The binder covered a patch on a DUF5329 domain-containing protein from Sphaerotilaceae, where a helical face rich in lysine and arginine lies between strand residues and a loop bearing serines and a methionine.

Target: MRPSLSPIFLAVAFSASLAVPMSAWADPLPPGAKAEVTALLGKLTASSCEFNRNGDWHSAAEAKSHLERKLSYLEDKNLVKTAEQFIERGASKSSMSGKPYLVRCGGAAPVESKTWLTRELAAVRAAGKGASAPSPSR

Starting minibinder: LMEEIRRELQKEFDANPGMTKQGLMDMFDFAFMIYPGLTEEQKAELMQMYKEFLAAWKERQAQ

Predicted complex (target, then binder):
Amino acid sequence: MRPSLSPIFLAVAFSASLAVPMSAWADPLPPGAKAEVTALLGKLTASSCEFNRNGDWHSAAEAKSHLERKLSYLEDKNLVKTAEQFIERGASKSSMSGKPYLVRCGGAAPVESKTWLTRELAAVRAAGKGASAPSPSR
Amino acid sequence: LMEEIRRELQKEFDANPGMTKQGLMDMFDFAFMIYPGLTEEQKAELMQMYKEFLAAWKERQAQ
């Protein structure tokens, strides 16, 4: 029984507070997808890769920070649910210019960010699936 | 919607007097990214806003 809730006080509180909690507006990546994106960005920094957007090369740390900001904006707008969607919507190309982002690592030739991140995502998933590791303990 | 987007972009531009050209491009890139449902006319309007902000940015550099 909810005796005094609807008419005045709880309708206002419910519609002001409970109907619009910040967590109900923002839908962060599911934990598995969030872990995958975190691993992808970690691979970028661990390899000291550089990231090109709009013709300018950025350090791995700058790239990670920039892509983390993009992820946060996409989460806030409920525009991303998977690592693939993050790659496509935020990390592949400029949304304004359409120019592909590029990645270069360790002096290797640049590749498109979409290609690089998609390849690394497959590696993250392969490691998580069945990497009971070629550890010596076997 | 477009008036609200312009107000938010103006607020960020005014709050960042040291904004680089790359920062301005990033700001608009993010706007295009988070509003994927804009019509072609609205996308053209947002691109025109970019041109206007770029002109203001260049004027700021000349001061």

Every structure and binding effect described here came from computation, and none was measured. The binder's second helix lay across the patch, reaching from the target's R53 and H58, past K70 and the S94–M96 loop, to Y73 and K77. Its third helix also met target M96. Each step mutated the reference, meaning the best design so far, and was compared with it.

The first step combined Q22N and F30M in helix 2. Q22 had rested against target H58, and F30 against target H66, R69, K70 and Y73. The predicted effect was positive, and this design became the reference. N22 hydrogen-bonded to target N54, while M30 kept the ring's partners except H66. Flexible methionine may suit the long lysine and arginine stems, though either mutation could explain the gain.

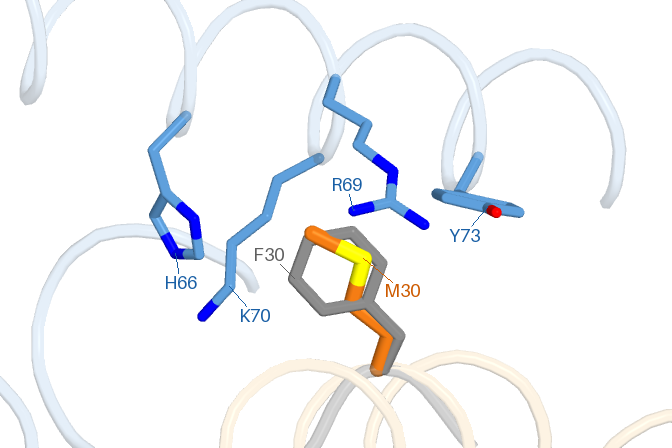
F30M beside target H66, R69, K70 and Y73, with the old side chain gray, the new one orange and target residues blue. Dashes in these pictures mark polar contacts in a single prediction; the text counts only contacts that most of the models share.

Next came E8K, at a helix 1 position without steady contact, and D29E. D29 had formed a salt bridge with target K70 and hydrogen bonds to S94, Y101 and the backbone of S95 and M96. The variant was expected to be a stronger binder, and both mutations were carried forward. E29 preserved that network and added packing against target K70 and S95, plausibly through its extra methylene. K8 sat near the like-charged target K77, hardly an obvious benefit, and binder M25 loosened its contacts.

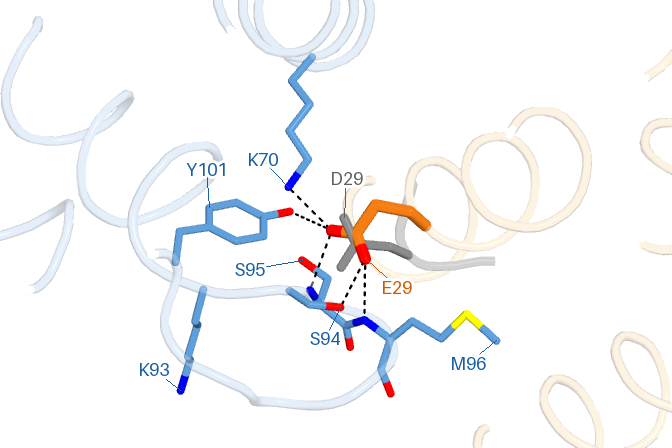
D29E among target K70, S94, S95, M96 and Y101.

E29S, F32Y and Y35F then altered that carboxylate, a ring lying against target S95 and M96, and a loop residue grazing target K77. Predicted binding fell sharply, and the reference stood. No reliable pose emerged. Serine is short and uncharged, so losing the E29 network was a likely cause.

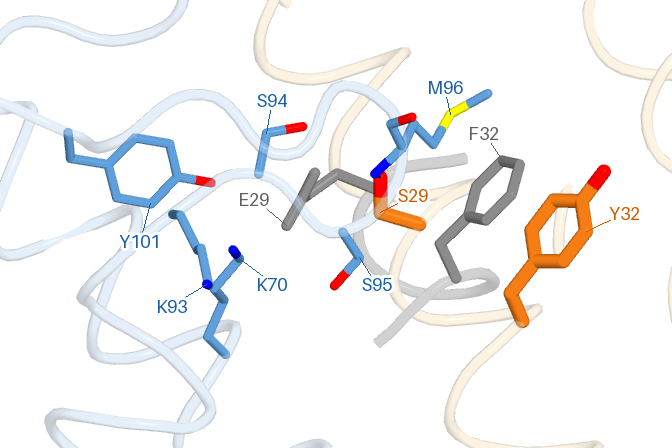
E29S and F32Y near target K70, S94, S95, M96 and Y101.

M25Q was paired with I34V. M25 had only brushed target N54 and M96, whereas I34 lay against target Y73 and K77. The predicted effect was strongly negative. Q25 hydrogen-bonded to target D56 and H58, and binder K21 and N22 gained contacts nearby, but V34 reached only Y73. The salt bridges from binder E12 to target R69 and binder D26 to target R53 disappeared, suggesting that the binder had shifted at a net cost.

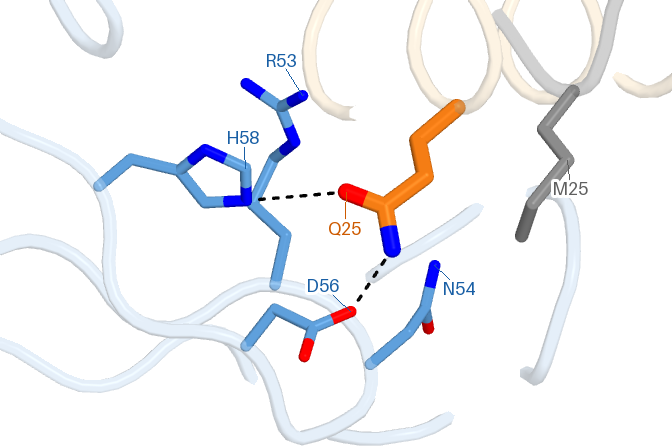
M25Q beside target R53, N54, D56 and H58.

The following step introduced E12P, F28M and I34W, replacing the partners of target R69, M96 and Y73/K77, respectively. A much weaker binder was predicted. P12 lost the salt bridge, M28 scarcely reached M96, and W34 retained only Y73. Proline may also have strained helix 1, and new polar contacts with target R53 and H66 apparently did not compensate.

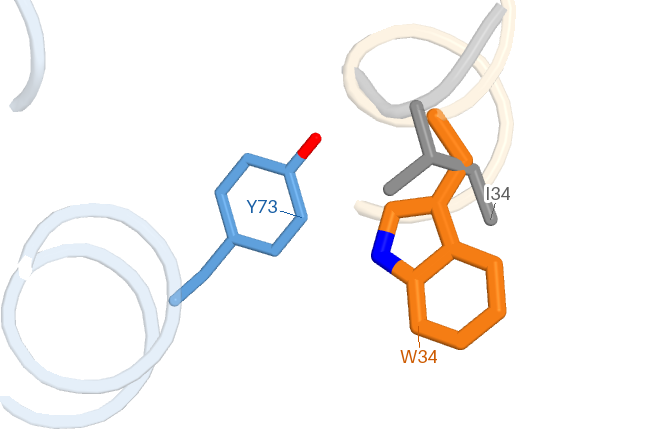
I34W beside target Y73, with the old binder laid onto the new pose.

E12I and E29Q removed the charges that paired with target R69 and K70. This variant was expected to bind far more weakly, and it could not be placed with confidence. Glutamine has nearly the shape of glutamate, which suggested that charge mattered at 29, although E12 was lost at the same time.

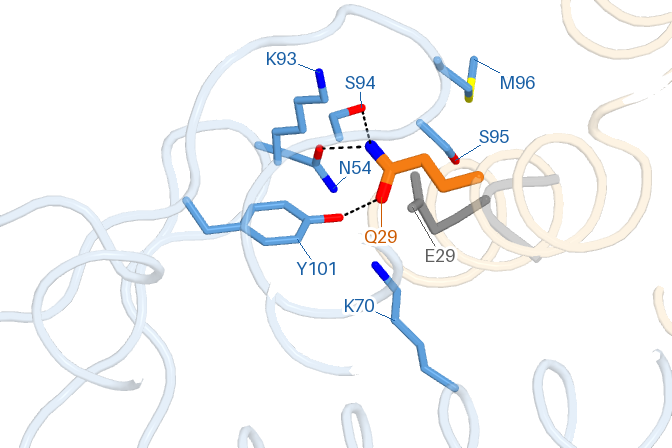
E29Q among target K70, S94, S95, M96 and Y101.

M25Q, at the position skimming target N54 and M96, returned alongside A44K, at a helix 3 site with no steady contact. The predicted effect was large and negative. Q25 again bonded to target D56 and H58, while K44 found no partner. Binder E12 lost target R69 and binder F28 lost target M96, so contacts gained at the strand edge may again have cost better ones elsewhere.

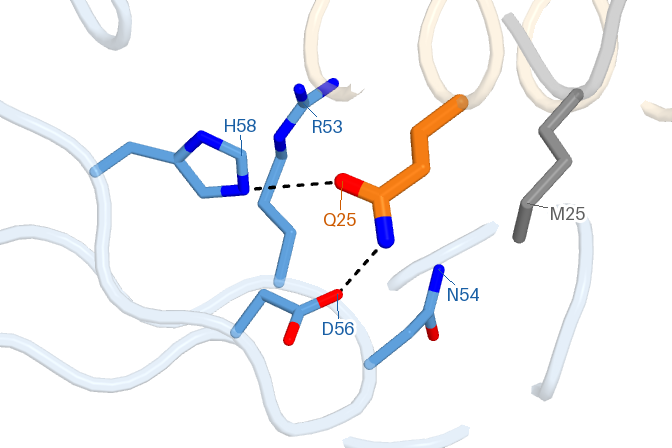
M25Q with target R53, N54, D56 and H58.

M25I, M30S and F32Y changed that same light contact, the methionine against target R69, K70 and Y73, and the ring against target S95 and M96. Expected binding dropped steeply, with no dependable pose. Serine probably left the helical face uncovered, but the mutations could not be separated.

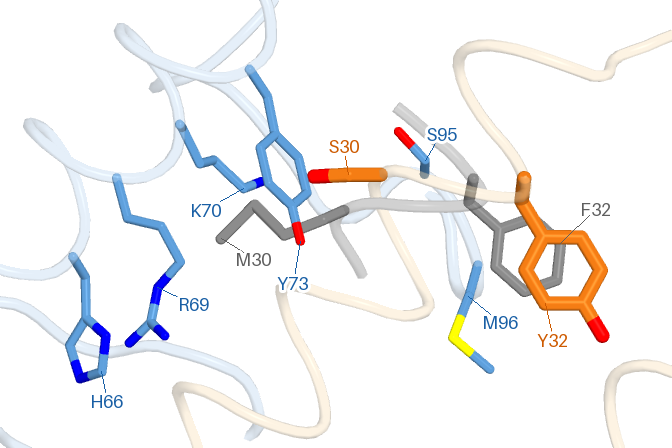
M30S and F32Y near target H66, R69, K70, Y73, S95 and M96.

E29W and M33I replaced the carboxylate and a methionine nestled against target K70 and L74. The result was predicted to be a far weaker binder, and its placement was uncertain. Tryptophan cannot reproduce the carboxylate's network, and branched isoleucine may lack methionine's reach.

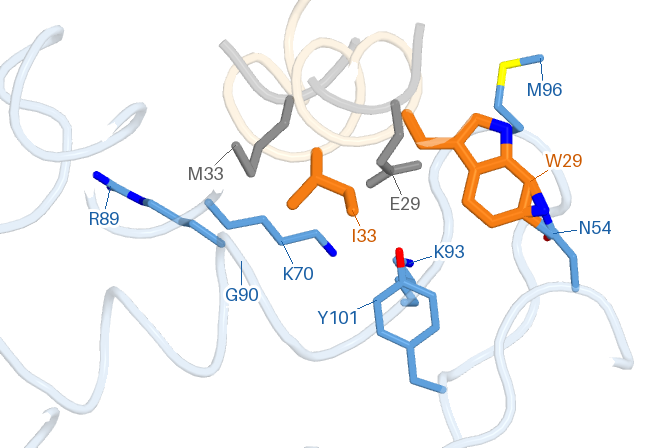
E29W and M33I near target K70, R89, G90, K93, M96 and Y101.

Another step joined E29S with F32H, changing both residues that lay against target S95. The predicted effect was again heavily negative, and no convincing pose was found. The likely problem was losing both the charge and a nonpolar cover for target M96.

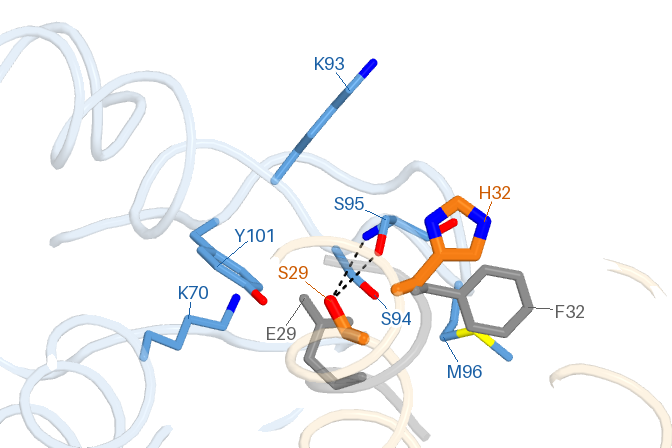
E29S and F32H near target K70, S94, S95, M96 and Y101.

N22F and M30Q followed. N22 by now only grazed target H58, while M30 spanned target R69, K70 and Y73. Much weaker binding was expected. F22 spread over target R53, H58, E62 and H66, but Q30 kept only R69, and binder F28 and I34 lost target M96 and K77, respectively. New packing at the edge apparently could not replace nonpolar contact in the middle.

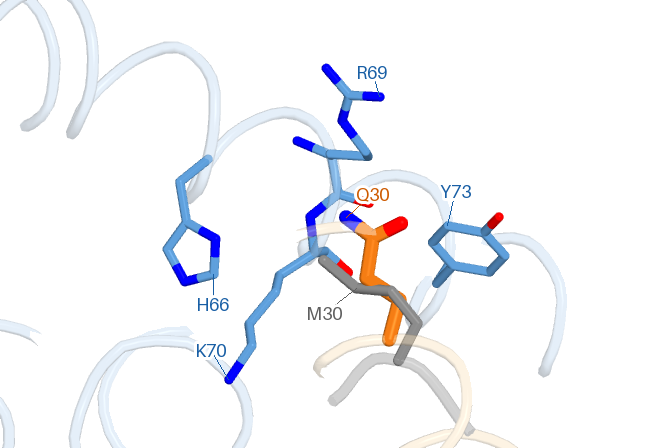
M30Q beside target H66, R69, K70 and Y73.

F28M, M30D and M33Y altered side chains touching target M96, R69/K70/Y73 and K70/L74, respectively. The predicted effect was severely negative, without a trustworthy pose. Aspartate might seem a match for this basic face, but M30 had supplied packing, which a short acid would probably do poorly.

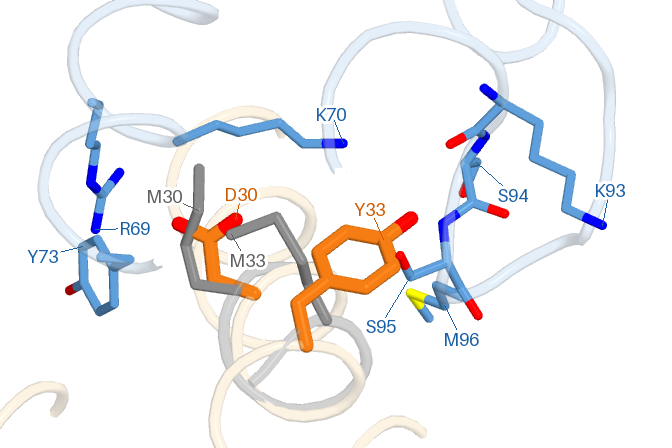
M33Y and M30D near target R69, K70, Y73 and M96, with the variant laid onto the earlier design's pose.

D26Q and E29W took away the acids paired with target R53 and K70. This design was expected to be a much weaker binder. Its position was unresolved, plausibly because both salt bridges from helix 2 were gone.

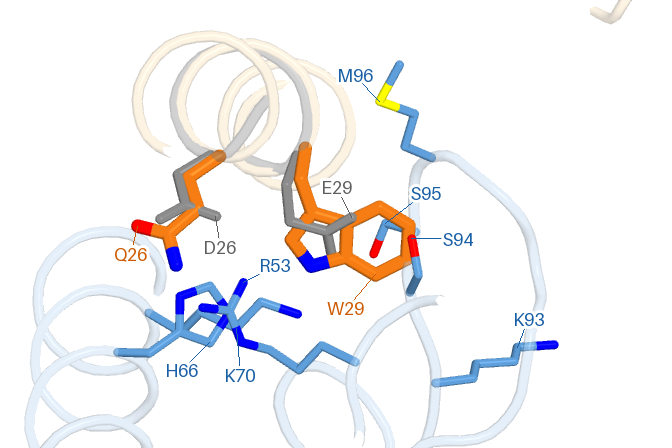
E29W and D26Q near target R53, K70, S94, S95 and M96, with the variant laid onto the earlier design's pose.

M30L and Y50F were conservative changes to the methionine on the target's helical face and a helix 3 tyrosine touching target M96. The predicted effect was negative, so the reference was kept. Both new residues retained their predecessors' partners, and the contacts did not explain the decline.

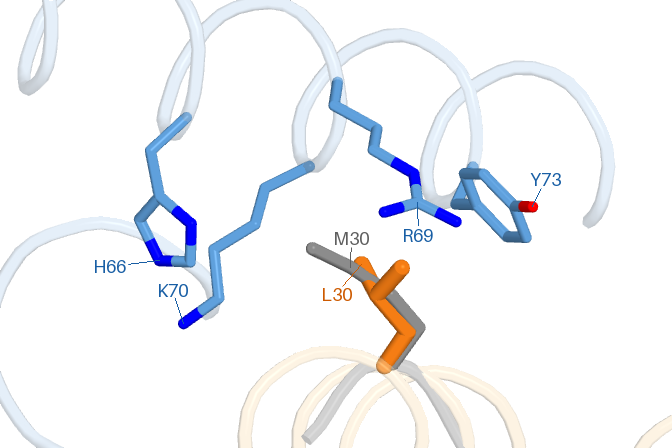
M30L beside target H66, R69, K70 and Y73.

E29Y, M30F and I34W put aromatic rings in place of residues facing target K70, R69, Y73 and K77. Predicted binding suffered greatly, and no pose was secure. The starting design had accommodated F30, so suspicion fell more on the lost carboxylate and the bulk at 34.

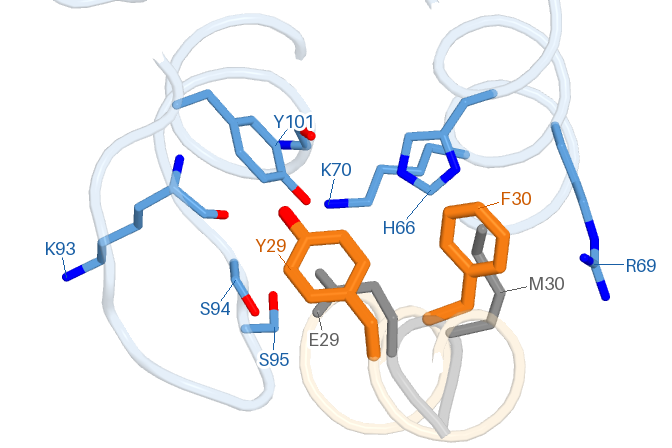
E29Y and M30F near target R69, K70, S94, S95 and Y101, with the variant laid onto the earlier design's pose.

D26N, F28M and E29D modified the partners of target R53, M96 and K70, respectively. A weaker binder was predicted, and the mutations were dropped. N26 traded its salt bridge for contact with target H66, and M28 made only glancing contact with M96. D29 kept the polar network without glutamate's packing. The milder loss, compared with the uncharged replacements at 29, suggested that either acid could anchor the binder.

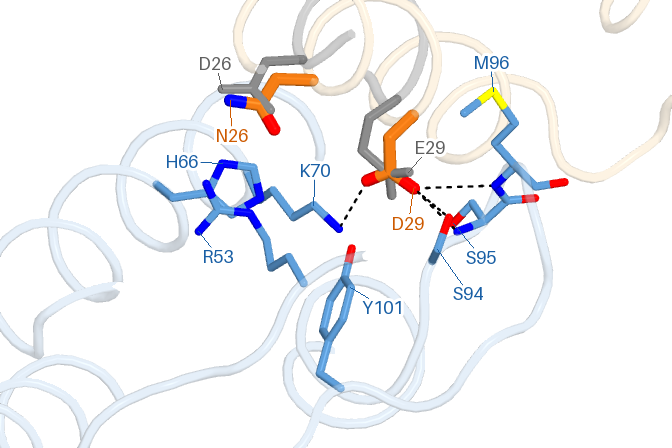
E29D and D26N among target R53, H66, K70, S94, S95, M96 and Y101.

N22Q, M25Q and A56E changed two residues lightly touching target H58, N54 and M96, and a helix 3 alanine without steady contact. The predicted effect was positive, making this the new reference. Q22 skimmed target R53 and H58, Q25 skimmed target M96, and binder E56 had no steady partner, so the contacts offered no clear explanation. Unlike the earlier M25Q variants, this one left Q25 unbonded to target D56 and H58 and kept the E12 salt bridge, suggesting that the mutation's effect depended on its companions.

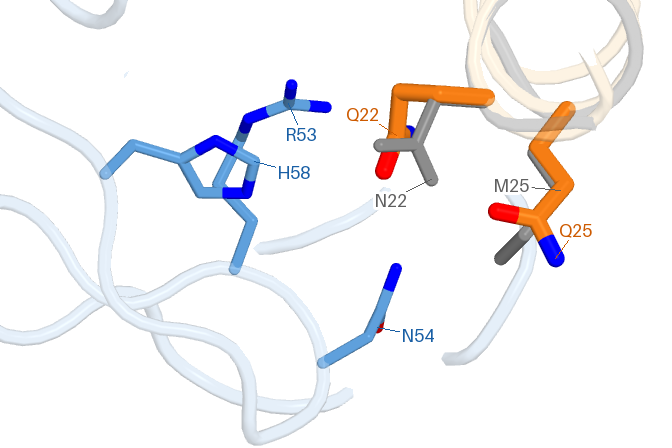
N22Q and M25Q near target R53, N54 and H58.

I34F and P36V replaced the isoleucine against target Y73 and K77 and a loop proline just reaching target L79. The variant was expected to be a far weaker binder and had no well-defined pose. A ring may have crowded the site, or losing proline may have loosened the binder's loop.

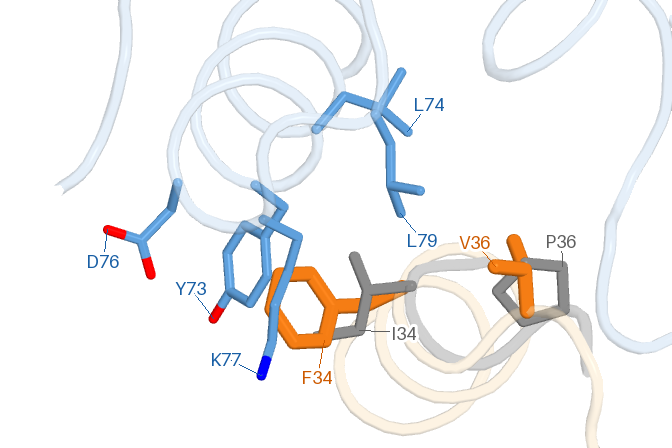
I34F and P36V near target Y73, L74, K77 and L79, with the variant laid onto the earlier design's pose.

The best design overall was therefore the reference produced by N22Q, M25Q and A56E: LMEEIRRKLQKEFDANPGMTKQGLQDMFEMAFMIYPGLTEEQKAELMQMYKEFLAEWKERQAQ

It carried E8K, M25Q, D29E, F30M and A56E, with position 22 restored to glutamine. It was predicted to be a much stronger binder than the start, with a confidently modelled interface.

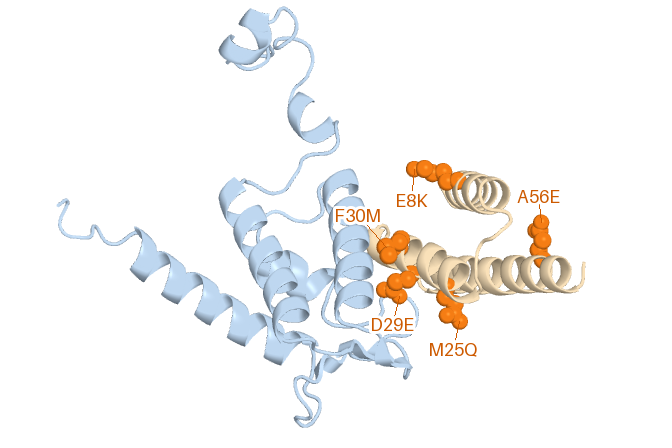
The final complex, with the target pale blue, the binder pale orange and side chains that differ from the start as orange spheres.

The predictions favored, above all, a carboxylate at binder position 29, preferably glutamate, to engage target K70, Y101 and the S94–M96 loop. Every variant without an acid there lost its reliable pose. Around it they favored nonpolar side chains: methionines at 30 and 33 against the target's helical face, isoleucine at 34 against target Y73 and K77, and binder F28, F32, M47 and Y50 around target M96. Acids at binder positions 12 and 26 supplied flanking salt bridges to target R69 and R53.

The predictions disfavored designs with polar residues at 30, smaller or aromatic residues at 34, or extra contacts near target H58 gained at the expense of existing ones. Because mutations always came in groups, these preferences remained inferences from recurring patterns.